# Reshaping a nanobody against an archaeal MoaD/ThiS protein

Let's begin with a proline, its rigid ring set just after two isoleucines in a loop. That loop belongs to our target, an archaeal MoaD/ThiS family protein.

Here is the target: MEIRFSGRDHEETVEFEGNITVREALLKAKIQPSTVIVSLDENIIPHSAIIKSNLELKVTTVSSGG

And here is our starting nanobody: DVQLVESGGGLVQPGGSLRLSCAASGFISSLRAMGWFRQAPGKEREFIGGIALRGGVEYYAVSVKGRFTISRDNSKNTLYLQMNSLRPEDTAVYYCAATSRKGSVVNDNYDYWGQGTLVTVSS

Predicted complex (target, then binder):
């Protein structure tokens, strides 16, 4: 299975087996989780969310101060 | 508008299991997320888990992770909550909620709410 991360600063695809969290997928894509928010269909999902299928996720770079 | 109807609540012993259902009807094509919340007497309403309506992305509160599982039957527009290893502290009214709004899916500002179904875990 694969996850595509896309956004202004990122364009990455990650392959995985079984279930993976958003945080784990970001780390596989070499994206620091603390620097981004992740959206699916314009809704922000938590980094602890579990991915069970092929997805395209929007990644938005943010810093503290938001 | 969207109507949500919960069912499946009842009395269950500690360690037991229960499956809740939430049937969604009406104008559901605009929904972005659905989730389960609960409220025990005298407590604030608590997010327990949810699902983004595209794909299989699930998210759970720490208090229920590993014990509760959310699933959806897209052909029936029904959201399920499988509750295992129930504890007395899981006693609450359980609400199904859905939203078409942008925002964090773990917040309780969802657009649509069901009437609630009571789950009692008797020790």
């Amino acid at each position: 299975m694969e996850i595509r991360f896309s956004g202004r600063d990122h364009e990455e695809t990650v392959e995985f087996e079984g279930n993976i969290t958003v945080r784990e997928a970001l780390l596989k894509a070499k994206i620091q989780p603390s620097t981004v928010i992740v959206s699916l269909d314009e809704n922000i999902i938590p980094h602890s969310a579990i991915i069970k299928s092929n997805l395209e996720l929007k990644v938005t770079t943010v810093s503290s101060g938001g | 508008d969207v109507q949500l109807v919960e069912s499946g609540g009842g009395l269950v012993q500690p360690g037991g299991s229960l499956r809740l259902s939430c049937a969604a009807s009406g104008f559901i094509s605009s929904l972005r997320a659905m989730g389960w919340f609960r409220q025990a007497p005298g407590k604030e309403r608590e997010f327990i888990g949810g699902i983004a309506l595209r794909g299989g992305v699930e998210y759970y509160a720490v208090s229920v992770k590993g014990r509760f599982t959310i699933s959806r039957d897209n052909s029936k527009n029904t959201l399920y909550l499988q509750m295992n290893s129930l504890r007395p502290e899981d006693t609450a009214v359980y609400y199904c909620a859905a939203t078409s709004r942008k925002g964090s899916v773990v917040n309780d500002n969802y657009d649509y709410w069901g009437q609630g179904t009571l789950v009692t875990v008797s020790s």

Numbering runs sequentially along each chain, without an antibody scheme. Each mutant is built on, and compared with, the best design so far, which I'll call the template. All structures and outcomes are computed, and none is confirmed by experiment.

## S104->V

We start in CDR3, where S104->V gives a predicted loss in affinity. Neither the starting nanobody nor this mutant can be placed reliably on the target, so contacts can't tell us why.

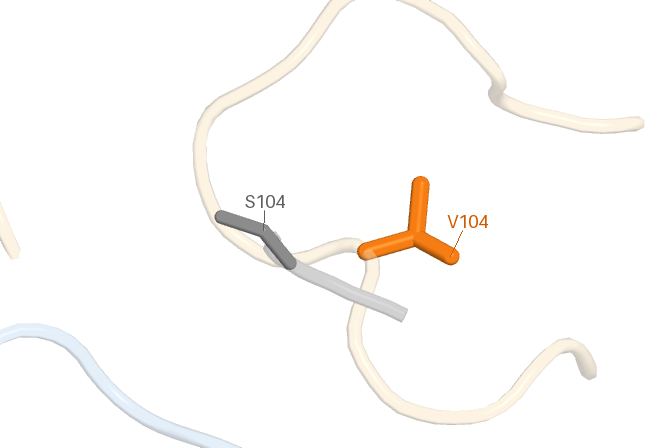
S104->V, with the old binder laid onto the new pose and no target residue near enough to draw; close-ups show old side chains in gray, new ones in orange and target residues in blue. These views use one predicted model apiece and draw its polar contacts as dashes; only those that persist from model to model count as bonds in the text.

## G55->L and G103->S

Bearing G55->L in CDR2 and G103->S in CDR3, the nanobody is expected to bind less strongly. Its placement remains uncertain, and we can't separate the two mutations.

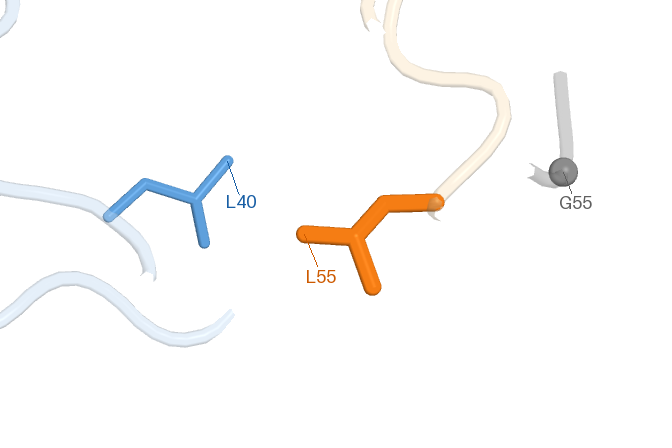
G55->L near target L40, with the old binder laid onto the new pose.

## A52->K

The CDR2 mutation A52->K is modelled as affinity-lowering. It adds a long, positive side chain, but we have no trustworthy view of its surroundings.

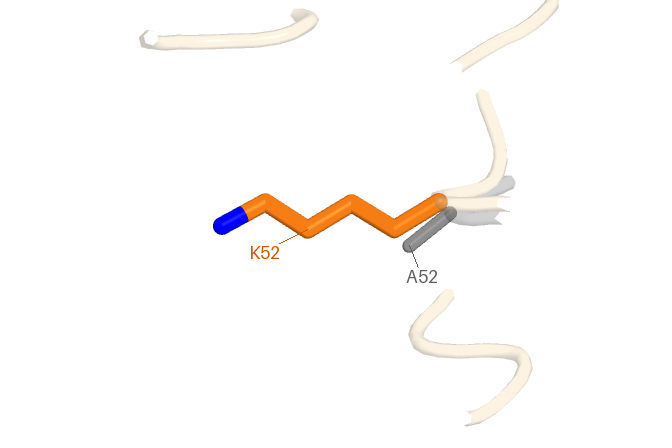
A52->K, with the old binder overlaid on the new pose and no target residue close enough to show.

## Y59->R

Here Y59->R, also in CDR2, lowers predicted binding. An aromatic ring gives way to a charge, again with no dependable complex to explain the result.

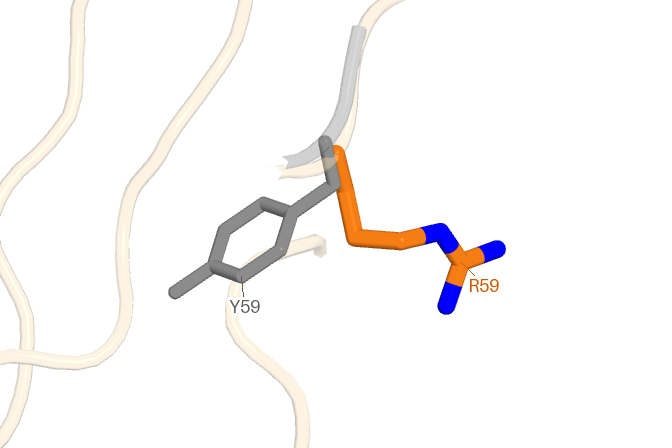
Y59->R, with the old binder superimposed on the new pose and no target residue within drawing range.

## V57->T and G103->L

Pairing V57->T in CDR2 with G103->L in CDR3 brings a computed loss in affinity. The interface is too uncertain to suggest a cause, and the starting design remains our template.

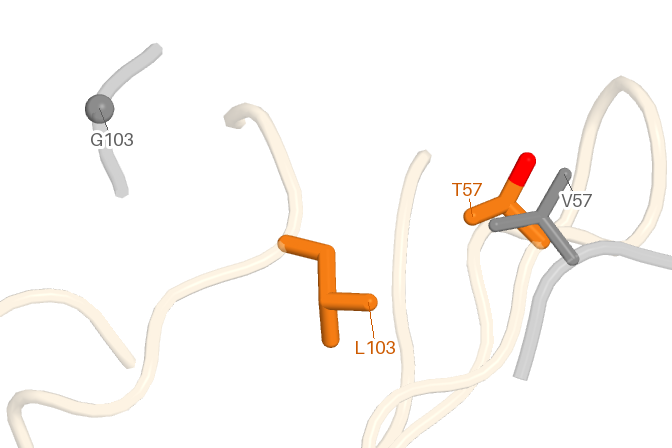
V57->T and G103->L, with the old binder laid onto the new pose and no target residue nearby.

## K102->G

With K102->G in CDR3, the nanobody is predicted to bind more strongly. Where the lysine version has no settled placement, G102 now grazes target E42 and N43. So little contact hardly explains the gain; perhaps removing the long side chain, or freeing the backbone, lets the loop fit. This becomes the template.

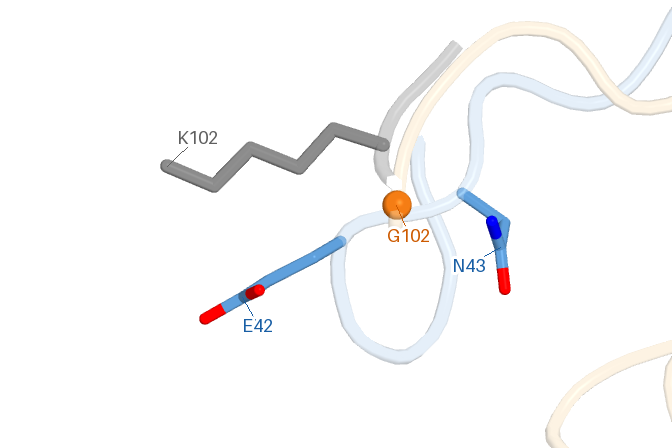
K102->G beside target E42 and N43.

## G56->L and S104->D

The combination of G56->L in CDR2 and S104->D in CDR3 is modelled as affinity-enhancing. G56 has no consistent partner, whereas L56 rests against target K52 and S53 and forms a backbone-to-backbone hydrogen bond with that lysine. Binder position 104 goes from brushing target I44 to packing against it.

Nearby, binder V57 now meets target L55, and binder E58 meets target K52. Both loops seem better seated, though neither mutation can take the credit alone. We keep both.

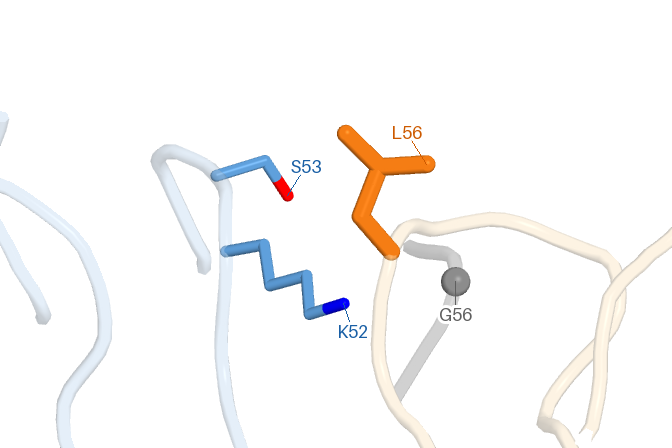
G56->L with target K52 and S53.

## G55->A and G103->T

Here G55->A in CDR2 and G103->T in CDR3 greatly raise predicted binding. A55 puts a methyl group against target L40, where glycine has no lasting contact. T103 retains glycine's backbone hydrogen bonds with target N43 and I44 but drops the one with E42. Binder V57 also leaves target L55, and binder R101 loses its backbone hydrogen bond to target N43.

The contacts alone don't explain so large a gain. Replacing flexible glycines may help the loops hold their shape. Both mutations join the template.

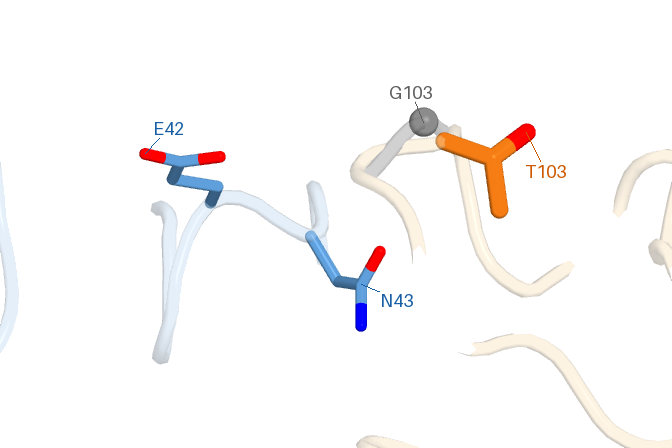
G103->T with target E42 and N43.

## V57->A

Trimming CDR2 with V57->A gives a predicted loss in affinity. Valine nestles against target L40 and I51, while alanine only skims those two and I50. Binder Y59 picks up contact with target I45, but that apparently can't replace the hydrophobic packing of valine's branches. Valine stays.

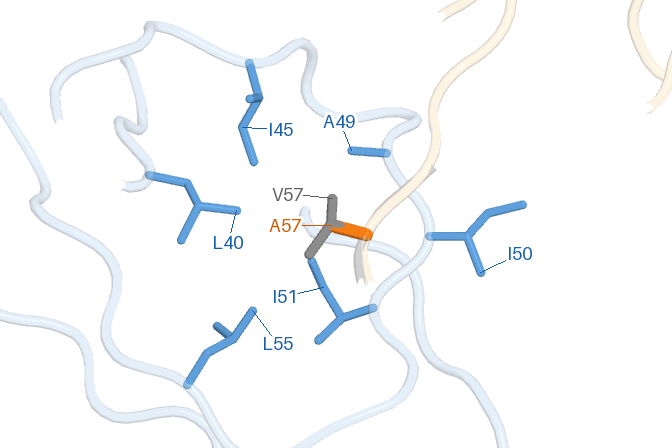
V57->A among target L40, I45, A49, I50, I51 and L55.

## Y59->G

Carrying Y59->G, the nanobody is expected to bind far less strongly. In the template, this CDR2 tyrosine lies against our opening proline, target P46, and against A49. With glycine, the complex can no longer be placed reliably. Aromatic rings pair well with proline, so we probably lose an anchor, and glycine may loosen the backbone too.

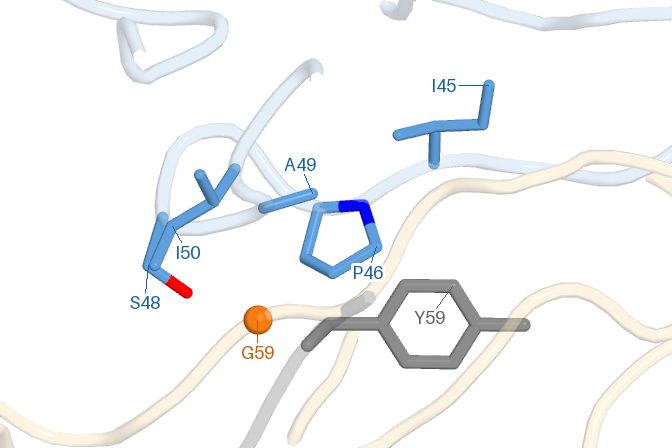
Y59->G with target I45, P46, S48, A49 and I50.

## R32->N and E58->W

Together, R32->N in CDR1 and E58->W in CDR2 are modelled as sharply affinity-lowering. In the template, R32 leans on target D41. Binder E58 pairs backbones with target I50, packs against I50 and K52, and forms a salt bridge with that lysine.

The mutant has no credible docked arrangement. Removing two charges that complement the target is a plausible cause, but we can't divide the blame.

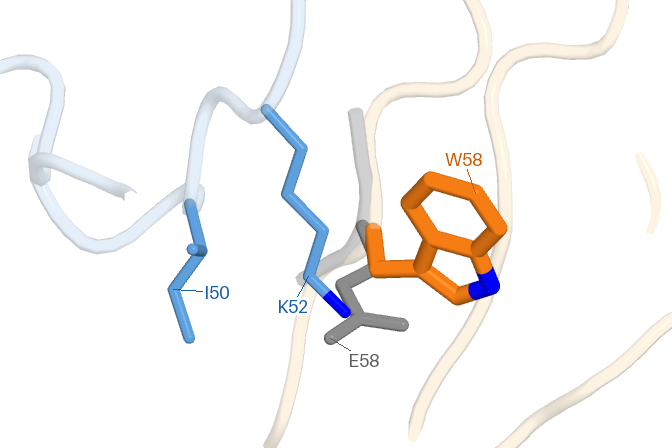
E58->W with target I50 and K52.

## A52->L

Here A52->L in CDR2 raises predicted binding. Alanine scarcely reaches target L40, whereas leucine fits against both L40 and I45, which suggests it fills spare hydrophobic space.

The surroundings shift as well. Binder R101 and T103 regain backbone hydrogen bonds with target N43 and E42, respectively, and binder R32 moves its packing from target D41 to N43. Binder V57 stops packing against target L40, as does binder V105 against target N43. Leucine enters the template.

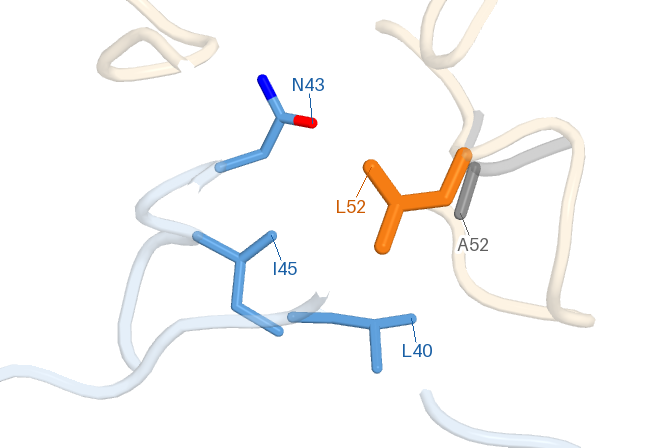
A52->L with target L40, N43 and I45.

## L52->D

At the same position, L52->D produces a large computed loss in affinity. Leucine's contacts with target L40 and I45 give way to an uncertain complex. The likely reason is that aspartate's charge is costly to bury against these hydrophobic residues.

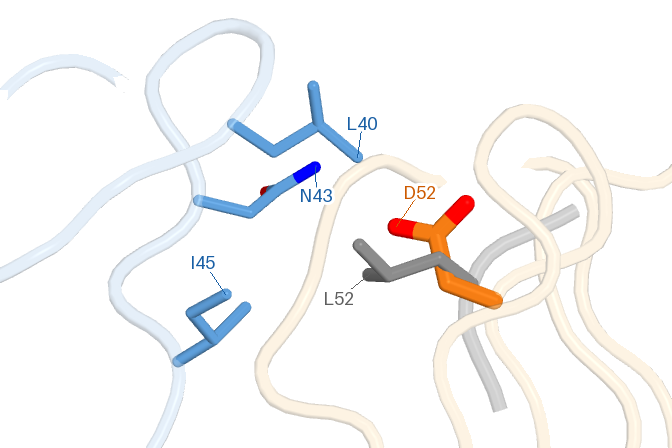
L52->D with target L40, N43 and I45.

## R54->K

Bearing R54->K in CDR2, the nanobody is predicted to bind about as strongly as before. Arginine only brushes target D41, and lysine makes no consistent contact, so there seems little to lose. The template keeps arginine.

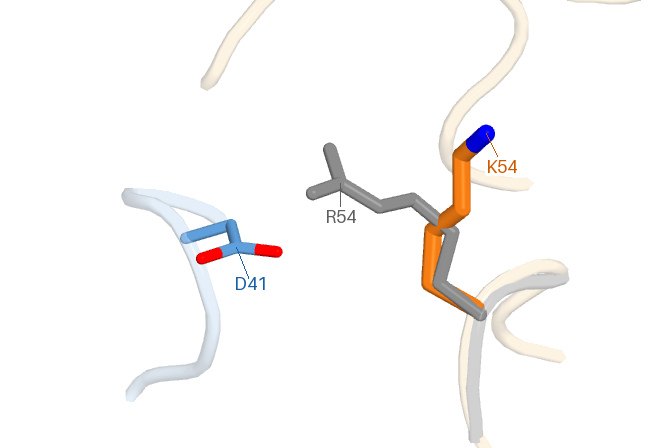
R54->K near target D41.

## R54->H

The mutation R54->H is modelled as roughly affinity-preserving. Histidine gives up the faint contact with target D41, and binder R32 stops packing against target N43. Neither contact appears essential, and the template stands.

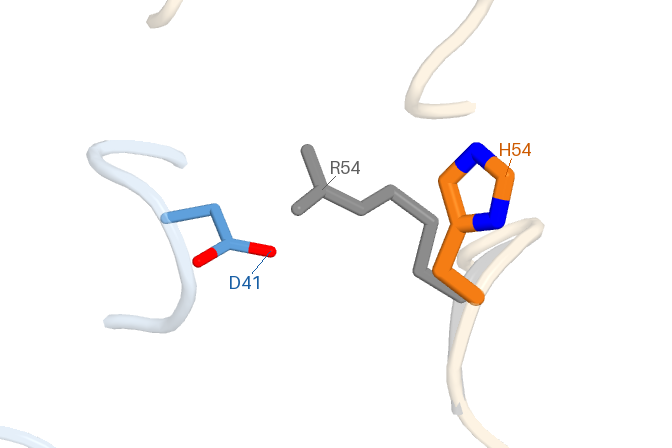
R54->H near target D41.

## R54->S and L56->A

Here R54->S and L56->A, both in CDR2, lower predicted binding. Serine turns the glancing contact with target D41 into a hydrogen bond. A56 keeps its backbone bond and packing with target K52 but loses S53, while binder R32 again leaves target N43.

Since position 54 tolerates other changes, the shortened leucine is the likelier cause, although this pair can't prove it. We keep neither mutation.

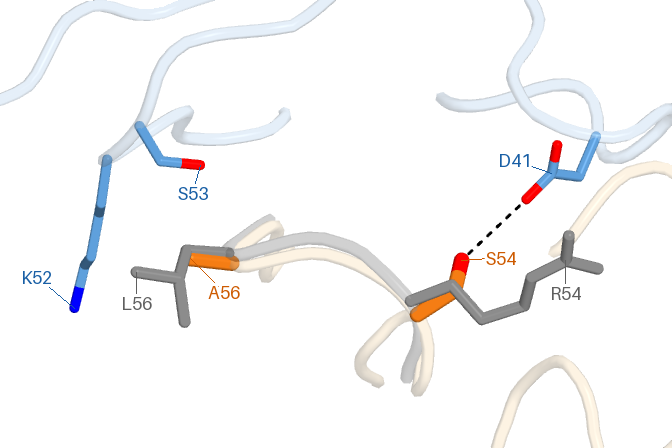
R54->S and L56->A with target D41, K52 and S53.

## R32->Y

In CDR1, R32->Y brings a large predicted loss in affinity. Arginine hydrogen-bonds to the backbone of target D41, forms a salt bridge with E42 and lies against N43. Tyrosine merely grazes that asparagine, which gains packing from binder V105 but loses its hydrogen bond with binder R101. A neutral ring seems a poor substitute for a positive charge beside this acidic patch, so arginine stays.

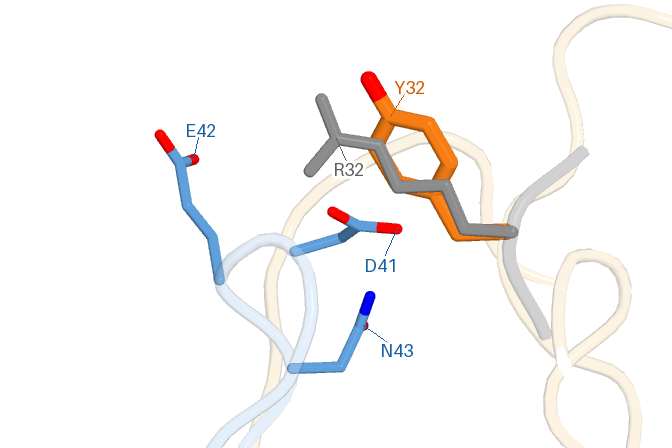
R32->Y with target D41, E42 and N43.

## What this target wants

Our best design carries A52->L, G55->A, G56->L, K102->G, G103->T and S104->D. Its predicted binding is far better than at the start, and its interface is modelled with confidence.

Here is its sequence: DVQLVESGGGLVQPGGSLRLSCAASGFISSLRAMGWFRQAPGKEREFIGGILLRALVEYYAVSVKGRFTISRDNSKNTLYLQMNSLRPEDTAVYYCAATSRGTDVVNDNYDYWGQGTLVTVSS

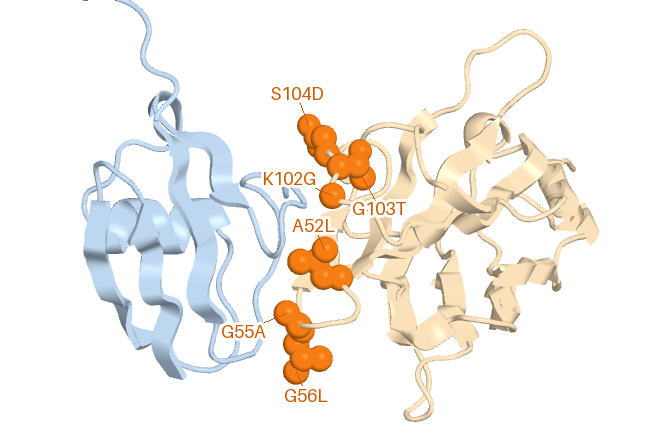
The whole final complex, with the target pale blue, the binder pale orange and side chains that differ from the start as orange spheres.

The predictions favor a binder that pairs with the target's backbone while covering its hydrophobic side chains. In CDR3, T103 and V105 make backbone bonds along target E42 to I44, joined by binder R101. Binder D104, V105 and V106 cover target I44 to P46, and glycine is preferred to lysine at binder position 102. In CDR2, L56 and E58 pair backbones with target K52 and I50.

For packing, they favor leucine at binder position 52 against target L40 and I45, valine at 57, and tyrosine at 59 over target P46. Binder A55, L56, T103 and D104 are supported only as members of pairs. The favored charges are complementary, with binder R32 facing target E42 and binder E58 facing target K52, while binder position 54 accepts arginine, lysine or histidine.

Finally, the predictions argue against putting a charge at binder position 52, stripping down the side chains at 57 and 59, or giving up the arginine at 32.